The target was a secretion system C-terminal sorting domain-containing protein from Ignavibacteria, possibly a single domain of it. Its binding site was a largely hydrophobic face of beta strands with an adjoining loop.

Target sequence: MTFPEDPLVDVKDDISSEYDYFLFQNYPNPFNPITTIKYSIKHSGFVSLKVFDILGREIASLVSDVQPEGNHSYIFDGQNLTSGVYFISLTVEGIVISSKMIVAK

Starting design, an 88-residue helical minibinder: MLEELREIYAKFLRAKSKEEFEEVREEFADFILEFLNKSNEKYLELWQKAREEKIAERKAKGIPYSDERERFIEFLRAFLKLLEKLEQ

Binder helix 2 lay across target F87 and S98, while helices 3 and 4 met the target loop carrying I54 and L55. Each candidate was made from the best design so far, called the reference, and compared with it. Nothing was measured; all structures and binding effects were computed.

## Candidate 1

The L33->A + L36->I + R51->E + R71->K variant was predicted to bind less strongly. In helix 2, A33 kept target F87 but no longer reached S98 or S99, while I36 preserved leucine's contacts. E51 removed a like-charge pairing with target R57 but gave up packing there. Lost packing may have outweighed gains such as K71 settling against target L55.

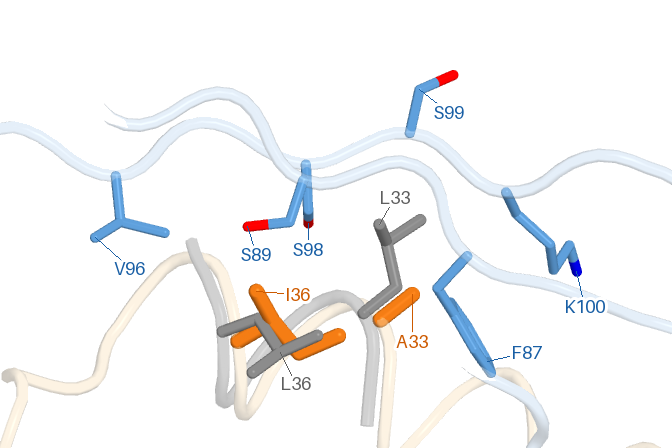
L36->I and L33->A near target F87, S98 and S99, with old side chains gray, new ones orange and target residues blue. In every panel, a dashed line is a polar contact in that particular model; the description keeps to bonds found in a majority of the models.

## Candidate 2

With F28->I + F75->Y, modelled binding dropped sharply. Binder F28 had rested on target I54, which the shorter isoleucine only grazed, and binder W47 lost that partner too. Y75 stayed on target L55, although its hydroxyl may have suited that greasy surface poorly.

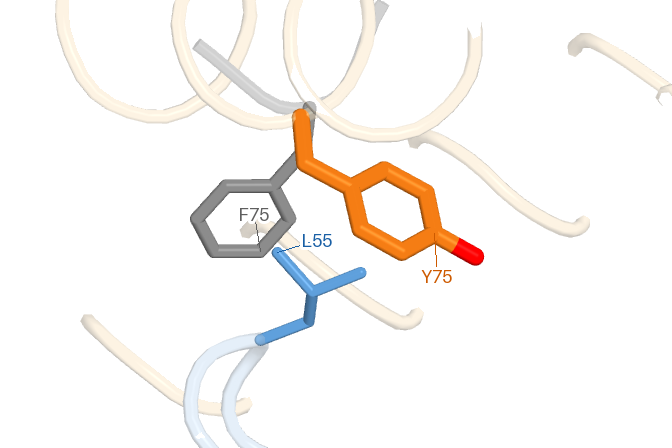
F75->Y beside target L55.

## Candidate 3

R71->A + F75->V was predicted to bind the target far worse. In helix 4, F75 had covered target L55 and R71 had brushed it. No reliable binding pose emerged, so exposure of that leucine by the smaller side chains was only a possible cause.

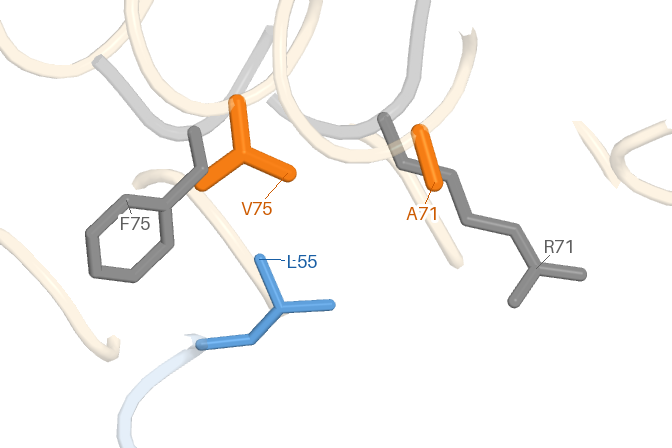
F75->V and R71->A beside target L55.

## Candidate 4

My read on I32->F + R51->D was a large predicted loss in affinity. Binder I32 had sat on target F87, and binder R51 along target G56 and R57. The variant could not be placed with confidence; perhaps the added ring crowded the strand face.

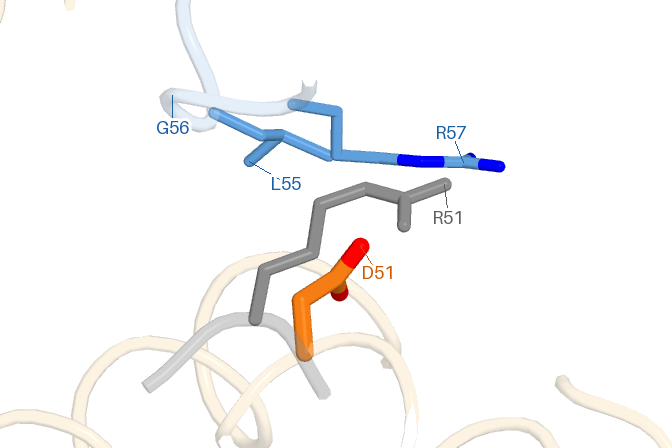
R51->D near target L55, G56 and R57.

## Candidate 5

The N37->S + W47->F variant was expected to bind more weakly. Serine, shorter than asparagine, lost the hydrogen bond to the backbone of target S98. The smaller ring at binder 47 kept target F52, I54 and G56 but left L55 and F87. Either loss could have mattered.

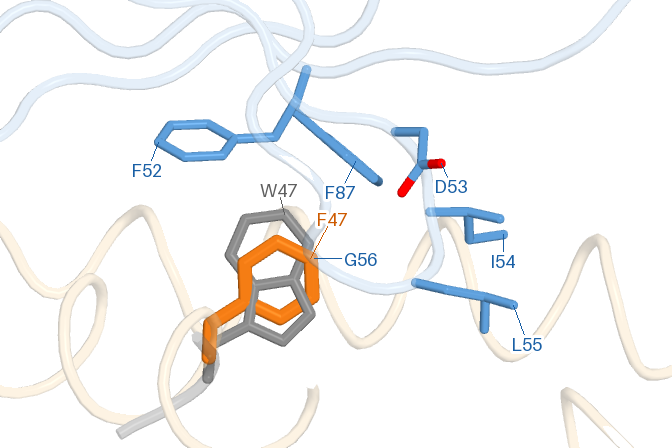
W47->F among target F52, I54, L55, G56 and F87.

## Candidate 6

On trying N40->D + F75->S, predicted binding fell steeply. Small, polar S75 only skimmed target L55, where phenylalanine had packed, and D40 lost the binder loop's light touch on target G94 and V96. Uncovering the hydrophobic leucine was a plausible cost.

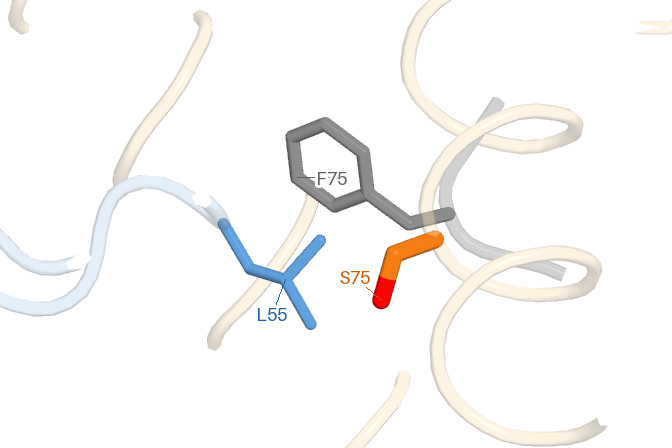
F75->S beside target L55.

## Candidate 7

A29->L + N37->F was expected to bind the target much worse. Binder A29 had fitted against target V85, and N37 had hydrogen-bonded to target S98, which a phenylalanine side chain cannot do. No dependable pose was found, perhaps because helix 2 lacked room for the extra bulk.

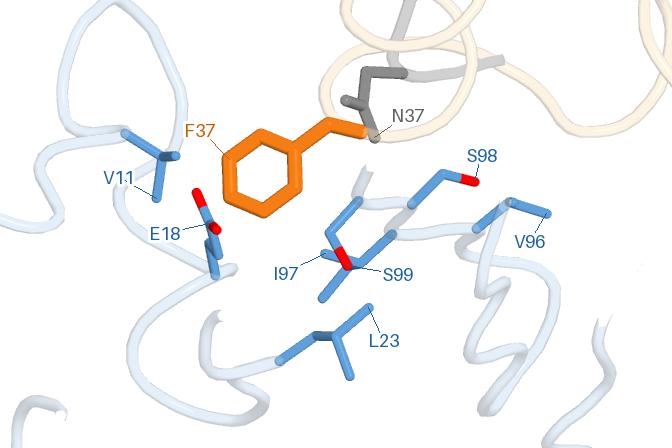
N37->F, laid onto the reference pose, near target V96, I97 and S98.

## Candidate 8

N40->H + F72->Y read as a gain in predicted affinity. Y72 kept phenylalanine's packing on target I54 and L55, while H40 only brushed target G94. Elsewhere, binder R25 reached target I54 and binder W47 hydrogen-bonded to its backbone, suggesting a better fit around the loop. Both mutations were carried forward.

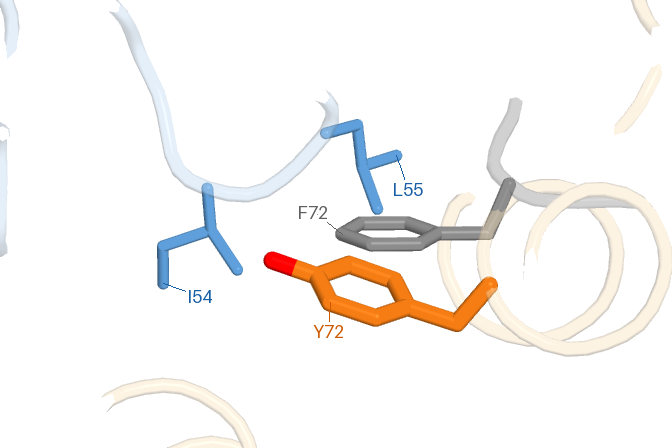
F72->Y beside target I54 and L55.

## Candidate 9

The I32->W + E41->H + L44->F + W47->A variant was computed to bind far less strongly. Binder W47 had spanned target F52, F87 and the loop, a reach alanine lacks. The larger residues at binder 32 and 44 may also have crowded those target rings, but no trustworthy pose was available to check.

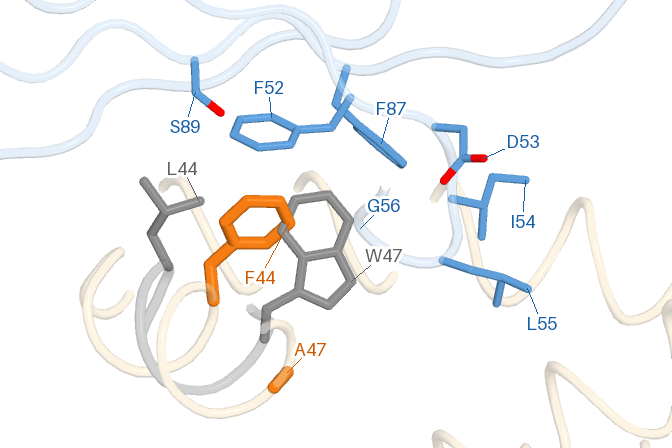
W47->A and L44->F, laid onto the reference pose, near target F52, I54 and F87.

## Candidate 10

With S39->G + H40->R, binding rose in the model. Binder S39 had merely grazed the target strand, whereas G39 formed a backbone-to-backbone hydrogen bond with target V96. Glycine's flexibility may have let the loop align there. R40 remained peripheral, though its effect was not isolated. This became the reference.

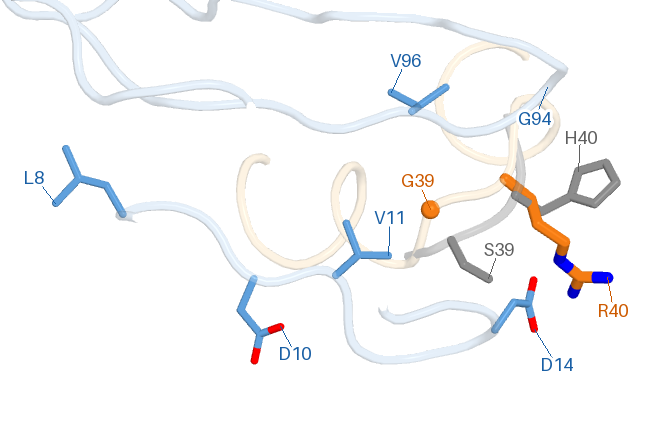
S39->G and H40->R near target G94 and V96.

## Candidate 11

E26->L + L33->Y was computed to bind the target worse. Uncharged L26 lost the salt bridge that glutamate had made with target K100 in the reference. Y33 left target F87 and S98, lying on S99 and K100 instead. Both charge pairing and hydrophobic fit may have suffered.

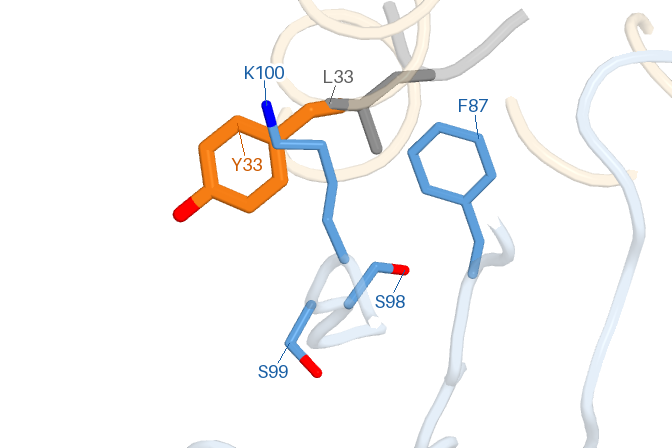
L33->Y among target F87, S98, S99 and K100.

## Candidate 12

I read A29->L + L36->I + N37->G + L44->I as a large loss in modelled affinity. Glycine removed the side chain that had bonded to target S98 and may have loosened helix 2. With no credible pose, the cause remained uncertain.

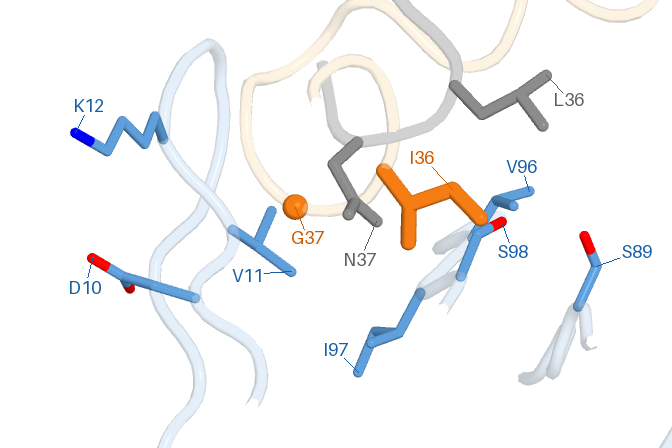
L36->I and N37->G, laid onto the reference pose, near target V96, I97 and S98.

## Candidate 13

The R25->E + A29->M + I32->L + K38->P variant was expected to bind much more weakly. Binder R25 and A29 had touched target I54, and I32 had met target F87. Methionine's bulk or proline's disruption of helix 2 might have spoiled that fit, but the pose was too uncertain to tell.

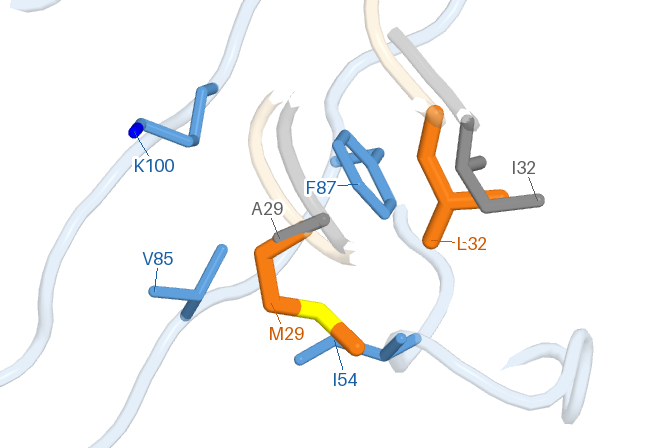
A29->M and I32->L, laid onto the reference pose, near target I54, V85 and F87.

## Candidate 14

After N37->K + E41->V, computed binding dropped heavily. The hydrogen bonds to target S98 and G94 disappeared and the binder shifted, leaving K37 near target G56 and V41 on target F87. The old contacts may have held it in register along the strands.

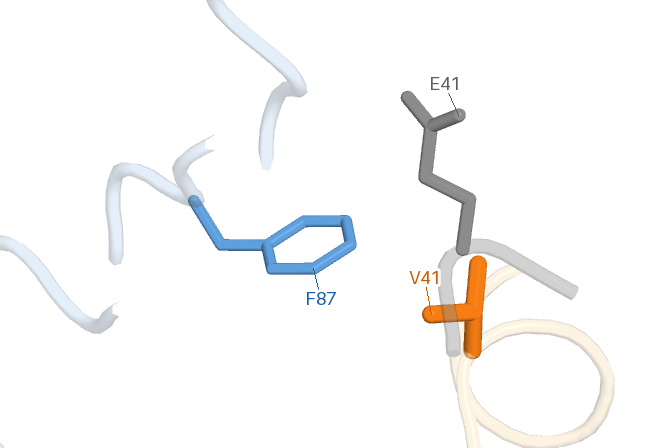
E41->V beside target F87, with the old binder laid onto the new pose.

## Candidate 15

R40->E + W47->F + R51->G + Y72->I was predicted to bind the target about as well. F47 kept tryptophan's packing partners without its hydrogen bond, G51 left target G56 and R57, and I72 left target I54. New packing by binder I32, L36 and L44 may have compensated. The reference was retained.

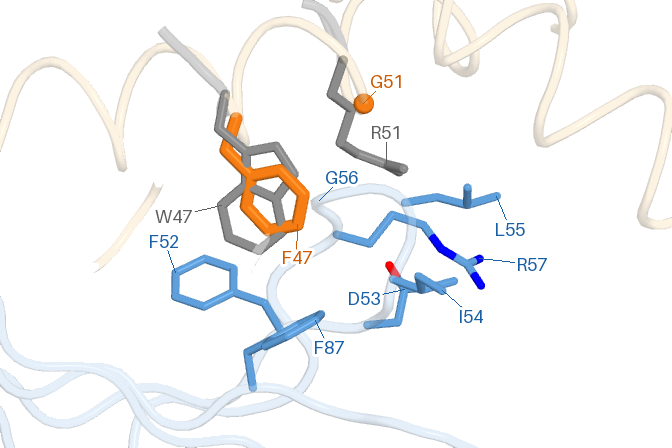
W47->F and R51->G near target F52, I54, G56 and R57.

## Candidate 16

My reading of R25->Y + Y72->L was a loss in computed affinity. Y25 added contact with target V85, but L72 kept only target L55 and released I54. Isoleucine had done likewise in candidate 15 with no net penalty, so that loss alone did not explain the result.

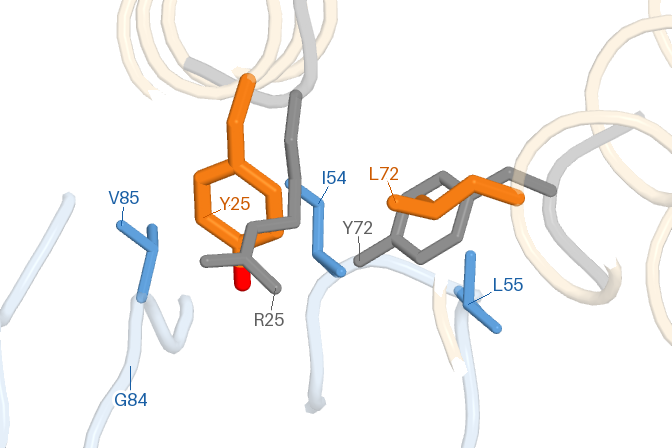
R25->Y and Y72->L near target I54, L55 and V85.

## Candidate 17

The W47->F + E53->L + K54->M + R71->K variant was predicted to bind more strongly. K71 lay against target L55, which arginine had only brushed, and binder R51 gained a hydrogen bond to that leucine's backbone. F47 lost its bond to target I54 and its packing on L55 and F87, while binder I32 reached target I54 and binder L36 reached target F87. Binder L53 and M54 made no lasting target contact. Since F47 and K71 had each appeared in poorer candidates, the benefit may have depended on the combination. All four were kept.

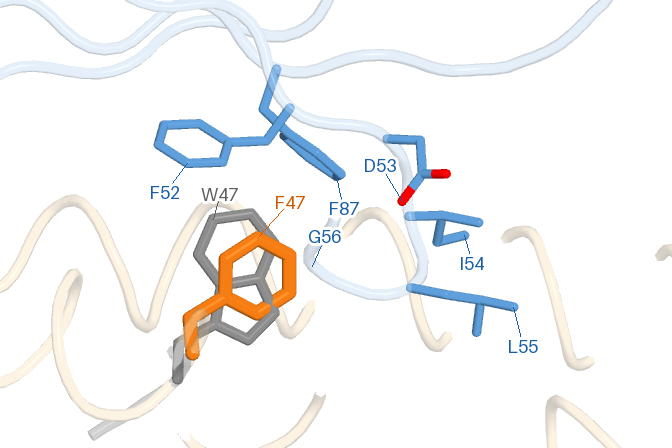
W47->F near target F52, I54, G56 and F87.

## The final design

Candidate 17 was the best overall, predicted to bind far better than the start. It carried S39->G + N40->R + W47->F + E53->L + K54->M + R71->K + F72->Y.

Final sequence: MLEELREIYAKFLRAKSKEEFEEVREEFADFILEFLNKGREKYLELFQKARELMIAERKAKGIPYSDEREKYIEFLRAFLKLLEKLEQ

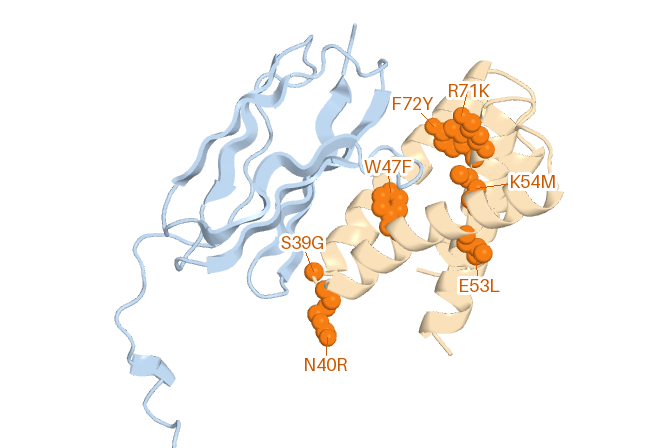
The final complex, target pale blue and binder pale orange, with side chains that differ from the start as orange spheres.

## What the predictions favored

Mutations always came in groups, so these preferences were inferences. The predictions favored hydrophobic cover for target F52, I54 and L55, supplied by binder F28, L44, F75 and aromatic residues at 47 and 72. Over target F87 they favored aliphatic side chains at binder 32, 33 and 36, with a small alanine nearby at 29.

Polar contacts bordered this core: binder N37 bonded to the backbone of target S98, flexible G39 paired with target V96, and an acidic residue on helix 2 met target K100. Binder position 40 tolerated varied side chains, and 47 accepted tryptophan or phenylalanine.

The changes to avoid were those seen only in candidates with poorer predicted binding, notably enlarging binder A29, reshaping I32 or L33, removing the amide of N37, and replacing F75, even with tyrosine.